Client: The target is the ribosomal protein S18 acetylase RimI-like enzyme from Longibaculum muris.

Target sequence: MNIRYAIKKDYLGVENIMQQVQTMHVFWSPDIYQKVDIAMPKETFEILVFQKQLIVAEDENHQILGIVSFEEKQKQAIHLVKRNIIYIHVIAIDEKYRGQGIGRQLLDFMKKMAKDKHYDGLELSVNVHNQKAKSMYENYGFEEKSIHMNLKL

Starting minibinder: MSLGEREKFDRKKEELGKKAVKLFRKIKKLEENGIIDEEKIKEFRRLMSIMQEKYGGDGELFASYLMKFAN

Consultant: All structures here, and all judgments of stronger, weaker or unchanged binding, are computed rather than measured.

Client: The first step is K28->N, in the binder's first helix. How does it fare?

Consultant: It comes out about level in silico. K28 forms a salt bridge with target E46, while the neutral asparagine hydrogen-bonds to target K8 and E46, apparently a fair exchange. The template, meaning the best design so far, remains the starting sequence.

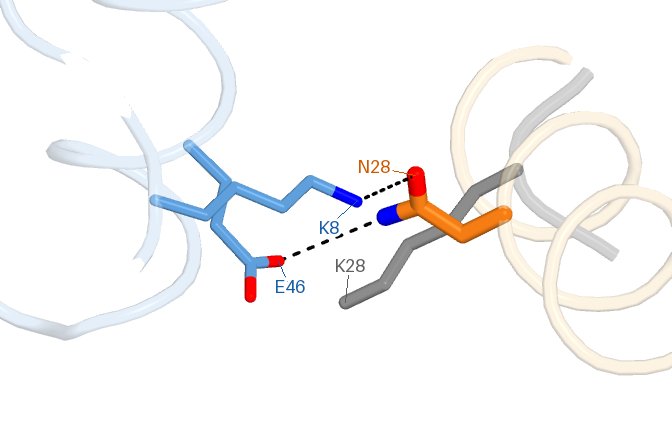
K28->N beside target K8 and E46, with the old side chain gray, the new one orange and target residues blue. Dashes in these pictures mark polar contacts in a single prediction; the text follows the consensus of the predictions, so the two can differ.

Client: What about F24->W, in the same helix?

Consultant: The calculation has no real preference, so F24 stays. Phenylalanine lies against E46, I47 and F50 on a target helix. The larger tryptophan also reaches target E43, but binder R25 and I27 lose their packing against target E43 and F50 respectively, which may cancel the gain.

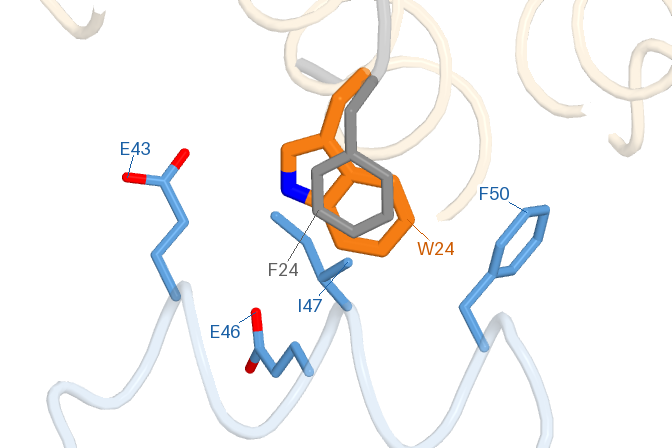
F24->W with target E43, E46, I47 and F50.

Client: And F24->I?

Consultant: It underperforms in silico and is dropped. The model cannot place this variant reliably, so there are no new contacts to interpret. Possibly a branched aliphatic side chain covers the target helix less well than a flat ring.

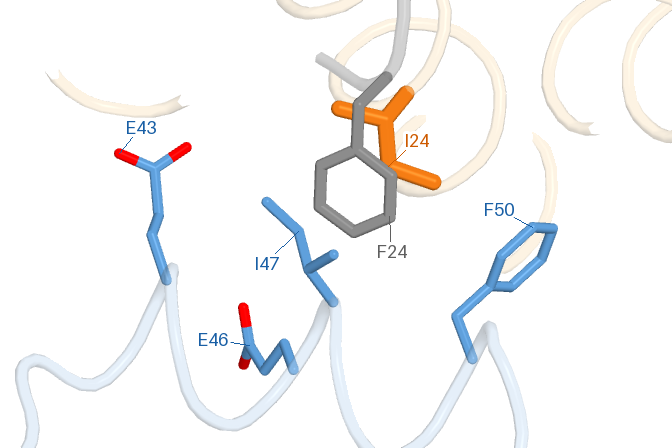
F24->I with target E43, E46, I47 and F50.

Client: What does S64->R do in the binder's third helix?

Consultant: Predicted binding is essentially unchanged. Serine only grazes target T44, and arginine finds no lasting partner despite its length and charge. The template keeps S64.

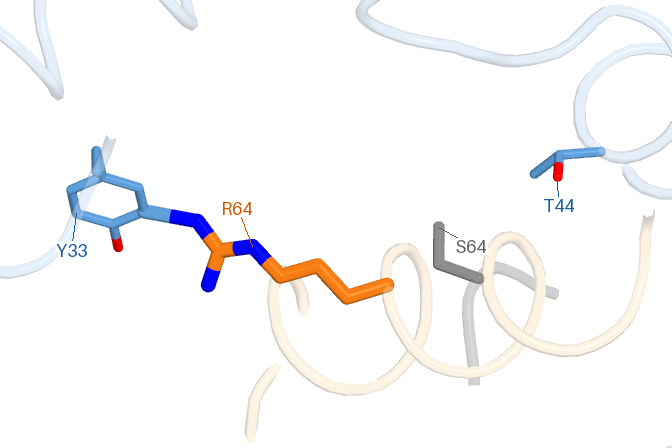
S64->R with target Y33 and T44.

Client: And M67->E, further along that helix?

Consultant: This is also neutral in the calculation, and is not adopted. Methionine rests against target E43, whereas glutamate makes no consistent contact with the target. That packing seems dispensable in this template.

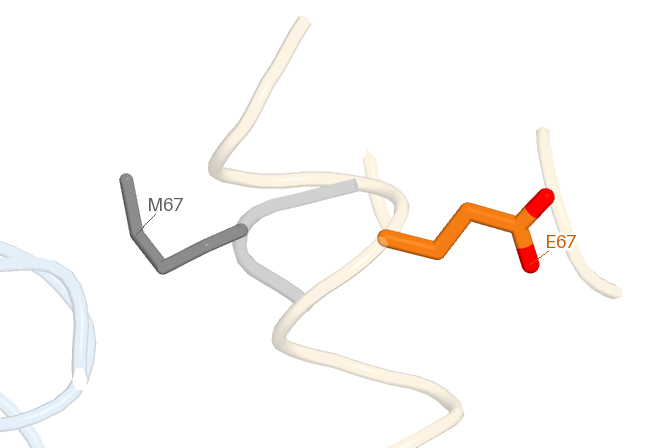
M67->E, with the old binder laid onto the new pose and no target residue near enough to draw.

Client: How about F62->T, at the start of the third helix?

Consultant: It outperforms the template by a wide margin in silico. F62 hydrogen-bonds through its backbone to E71, on a target strand. Threonine keeps that bond and adds one from its side chain, plausibly because a hydroxyl suits a carboxylate better than a phenyl ring does. Binder L61 also gains packing against target E71, while binder M48 loses its contact with target Q51. T62 joins the template.

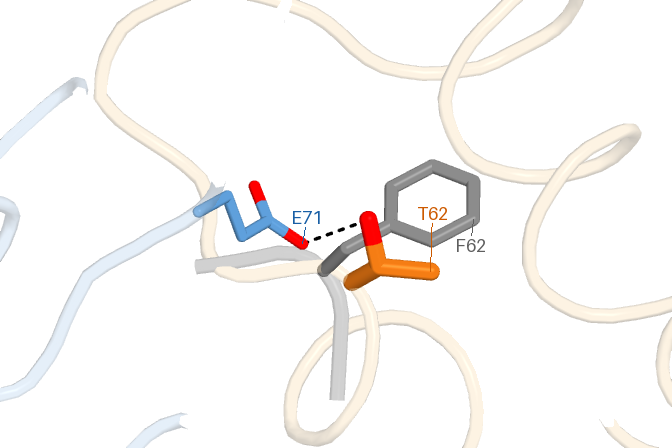
F62->T with target E71.

Client: On that template, what happens with Q52->Y in the second helix?

Consultant: The calculation disfavors it, so Q52 stays. Glutamine lies against target E71 and hydrogen-bonds to the backbone of target E72. Tyrosine gives these up to lean on target K73. Binder R45 gains a hydrogen bond to target Q51, but that apparently cannot replace the polar hold on the strand.

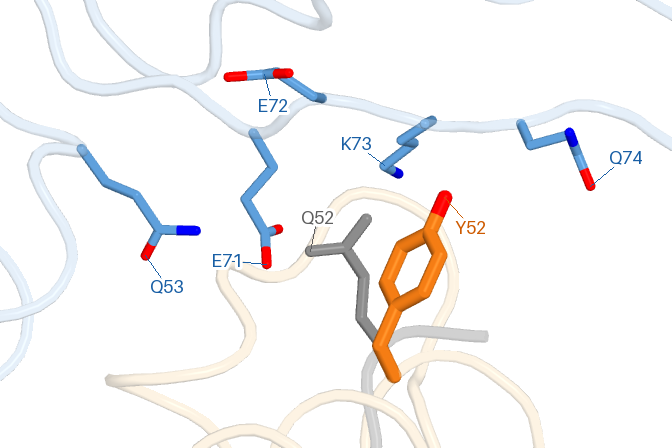
Q52->Y with target Q53, E71, E72, K73 and Q74.

Client: And Q52->S?

Consultant: It roughly ties with the template in silico and is not carried forward. Serine trades glutamine's contacts for a hydrogen bond to target E71. Elsewhere, binder R45 and G57 gain hydrogen bonds to target Q51 and K73, and binder F24 loses touch with target E43. Set beside tyrosine, this suggests that a hydrogen bond to the strand matters more here than bulk.

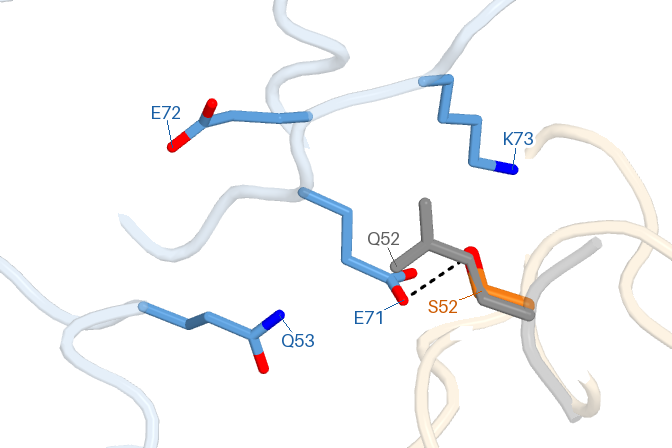
Q52->S with target Q53, E71, E72 and K73.

Client: Back in the first helix, what does F24->N give?

Consultant: It is strongly disfavored by the calculation and is discarded. In this template the ring spans target E43, E46, I47 and F50, of which asparagine touches only I47. Binder R25 and I27 lose their packing too, although binder R45 and M48 gain contacts with target Q51. A small polar amide is probably poor cover for this partly hydrophobic surface.

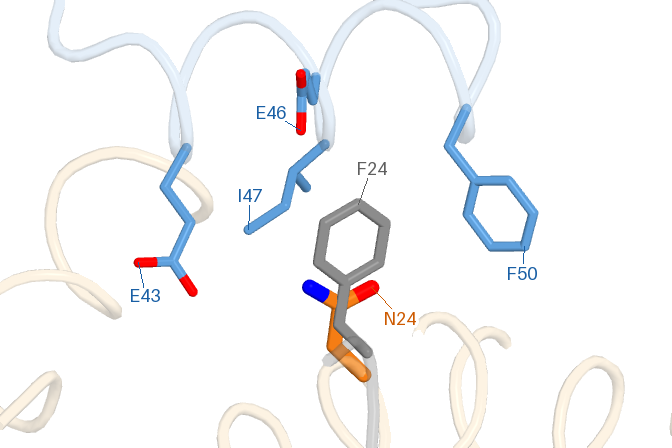
F24->N with target E43, E46, I47 and F50.

Client: The next step is G56->M, in the loop between the binder's second and third helices.

Consultant: That change is favored by the calculation, and M56 enters the template. Glycine has no stable target contact, and methionine merely brushes target K73, so direct contacts hardly explain the result. Binder R45 gains packing against target F50 and a hydrogen bond to target Q51, and binder M48 settles against that same glutamine. Replacing a flexible glycine might help seat the second helix, but that is an inference.

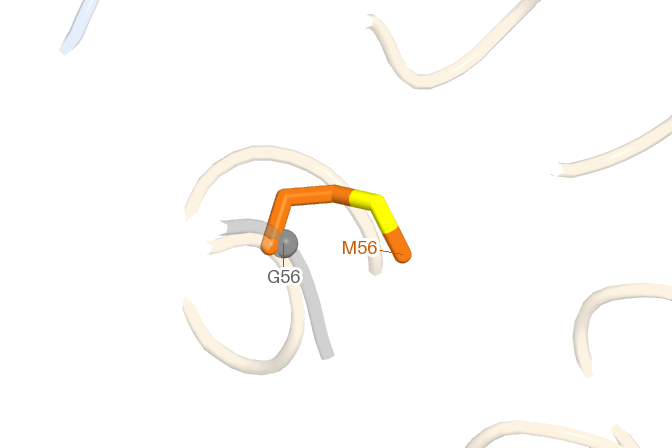
G56->M, with no target residue near enough to draw.

Client: What about I27->A, in the first helix?

Consultant: In silico it underperforms, so I27 is retained. Isoleucine sits against the ring of target F50, while alanine keeps no dependable contact. A methyl group is presumably too short to help bury that ring.

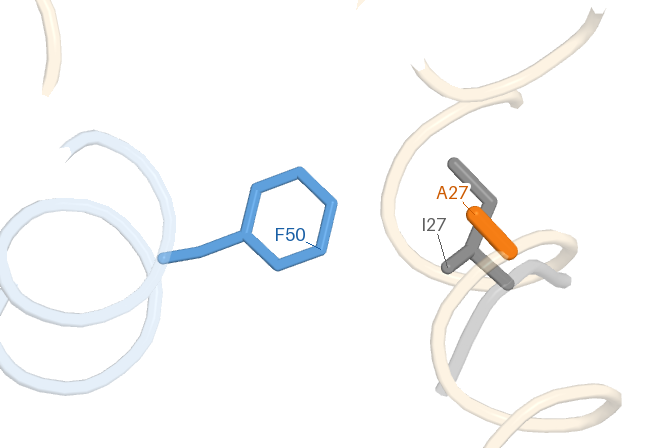
I27->A with target F50.

Client: And E53->N, in the second helix?

Consultant: This one outperforms in silico and is carried forward. Glutamate lies against target Q74, whereas asparagine hydrogen-bonds to that residue's backbone. An amide can both donate and accept hydrogen bonds, which may suit an exposed strand backbone. The predicted gain comes despite the loss of the salt bridge between binder D58 and target K73.

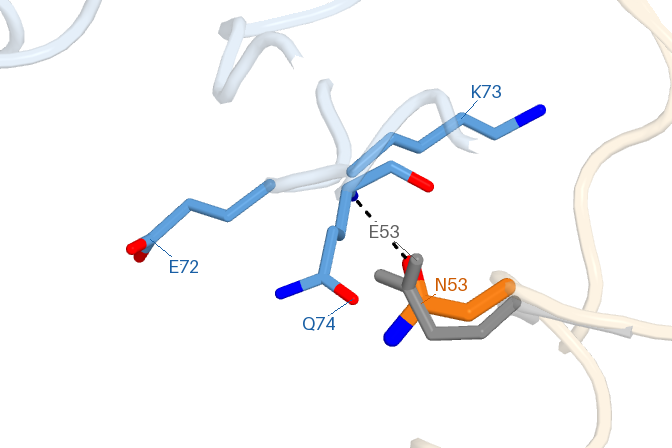
E53->N with target E72, K73 and Q74.

Client: How does A63->N do, in the third helix?

Consultant: It underperforms badly in silico and is left out. Alanine nestles against target I47 and L48. Asparagine keeps L48 and gains a backbone hydrogen bond to target E71, but loses I47. Neighboring contacts rearrange as well: new hydrogen bonds form to target K73 and H89, but binder L61 leaves target L48 and binder L66 leaves target I47. A larger, polar group seems to fit this hydrophobic spot poorly.

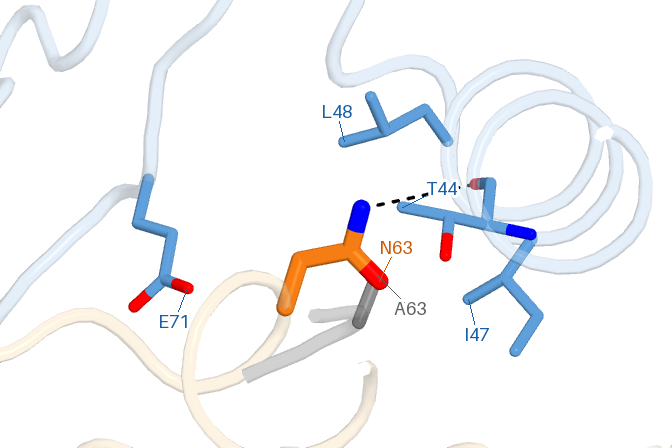
A63->N with target T44, I47, L48 and E71.

Client: And A63->L?

Consultant: The calculation heavily disfavors that too. Leucine keeps target I47 and L48 and adds T44, and the binder's C-terminal end gains contacts with target E43. However, binder M48, Q52 and G57 lose their respective contacts with target Q51, Q53 and K73. Since polar and hydrophobic replacements both fare poorly, size is the likely problem, with extra bulk shifting how the binder sits. A63 stays.

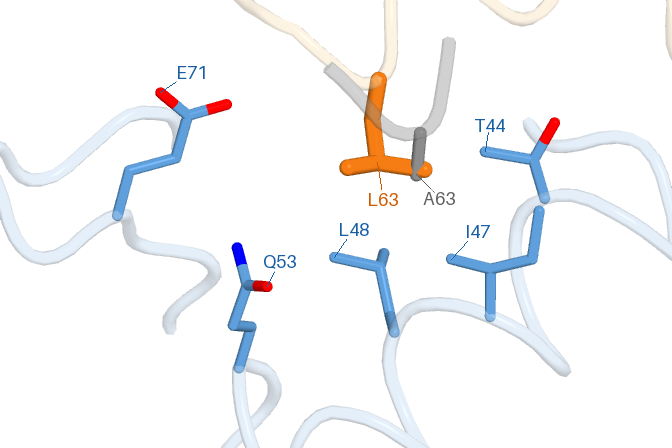
A63->L with target T44, I47, L48, Q53 and E71.

Client: What does F24->L do in the first helix?

Consultant: It is disfavored by the calculation, and the template keeps F24. Of the target residues under the ring, leucine reaches only I47. Binder R25 loses its salt bridge to target E43, and binder R45 loses contacts with target F50 and Q51, despite gains elsewhere at target K73 and Q74. Hydrophobicity alone appears insufficient, since only the aromatic tryptophan matches phenylalanine.

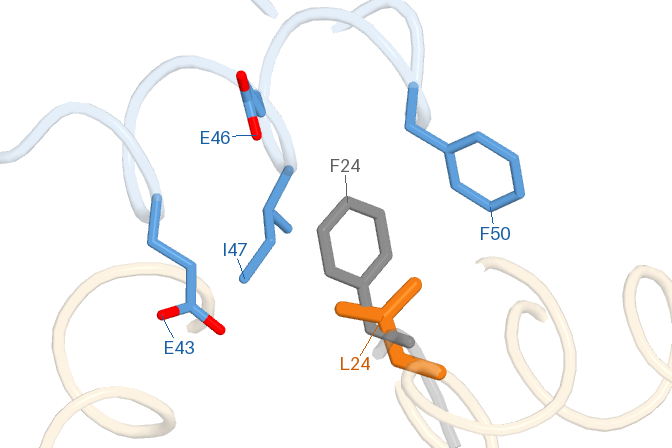
F24->L with target E43, E46, I47 and F50.

Client: And D58->N, in the loop before the third helix?

Consultant: The calculation rates it about even, so D58 remains. Aspartate forms a salt bridge with target K75 and rests against target Y87, but lies near the like-charged target E123. Asparagine keeps Y87 and hydrogen-bonds to K75, while binder L66 loses contact with target I47. Relief from repulsion may offset the lost salt bridge.

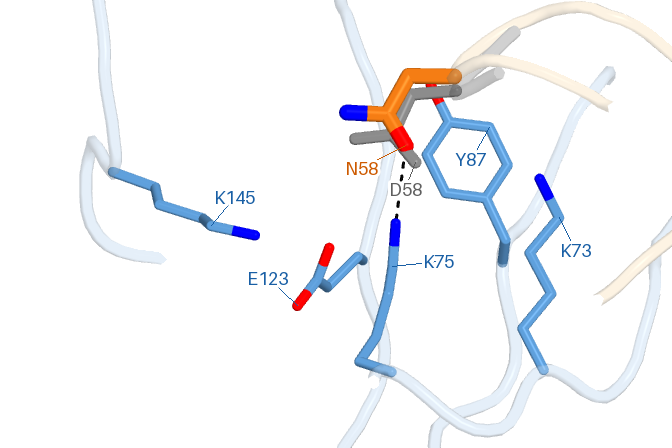
D58->N with target K73, K75, Y87, E123 and K145.

Client: Which design comes out best overall?

Consultant: The one carrying E53->N/G56->M/F62->T. It far outperforms the start in silico, and its interface is predicted with confidence.

Its sequence: MSLGEREKFDRKKEELGKKAVKLFRKIKKLEENGIIDEEKIKEFRRLMSIMQNKYMGDGELTASYLMKFAN

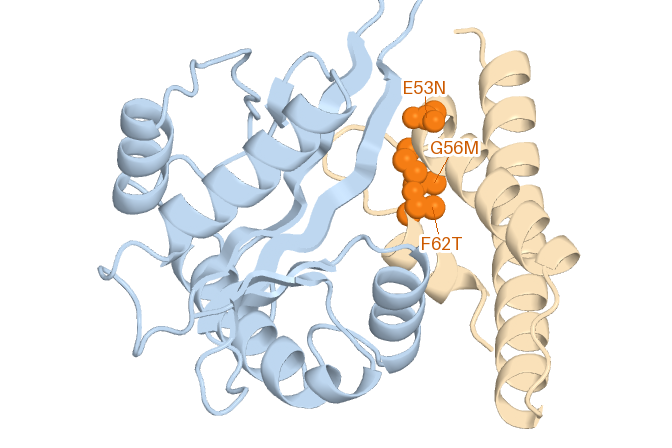
The whole final complex, with the target pale blue, the binder pale orange and the side chains from E53->N/G56->M/F62->T as orange spheres.

Client: So what does this target want from a binder?

Consultant: The predictions favor close hydrophobic packing on the target helix bearing I47, L48 and F50. That means an aromatic ring at binder position 24, a side chain with isoleucine's reach at 27, and a small alanine at 63. Binder I41, F44 and R45 also surround target F50 in the model, though no step tests them.

Along the target strand from E71 to K75, the predictions favor hydrogen-bonding side chains on the binder: threonine at 62 above all, asparagine at 53, and glutamine or serine at 52. Methionine is preferred to glycine at 56, perhaps indirectly. Binder positions 28, 58, 64 and 67 each tolerate the one alternative tried.

The choices to avoid, by the same predictions, are smaller nonaromatic residues at 24, trimming 27 to alanine, tyrosine at 52 and extra bulk at 63.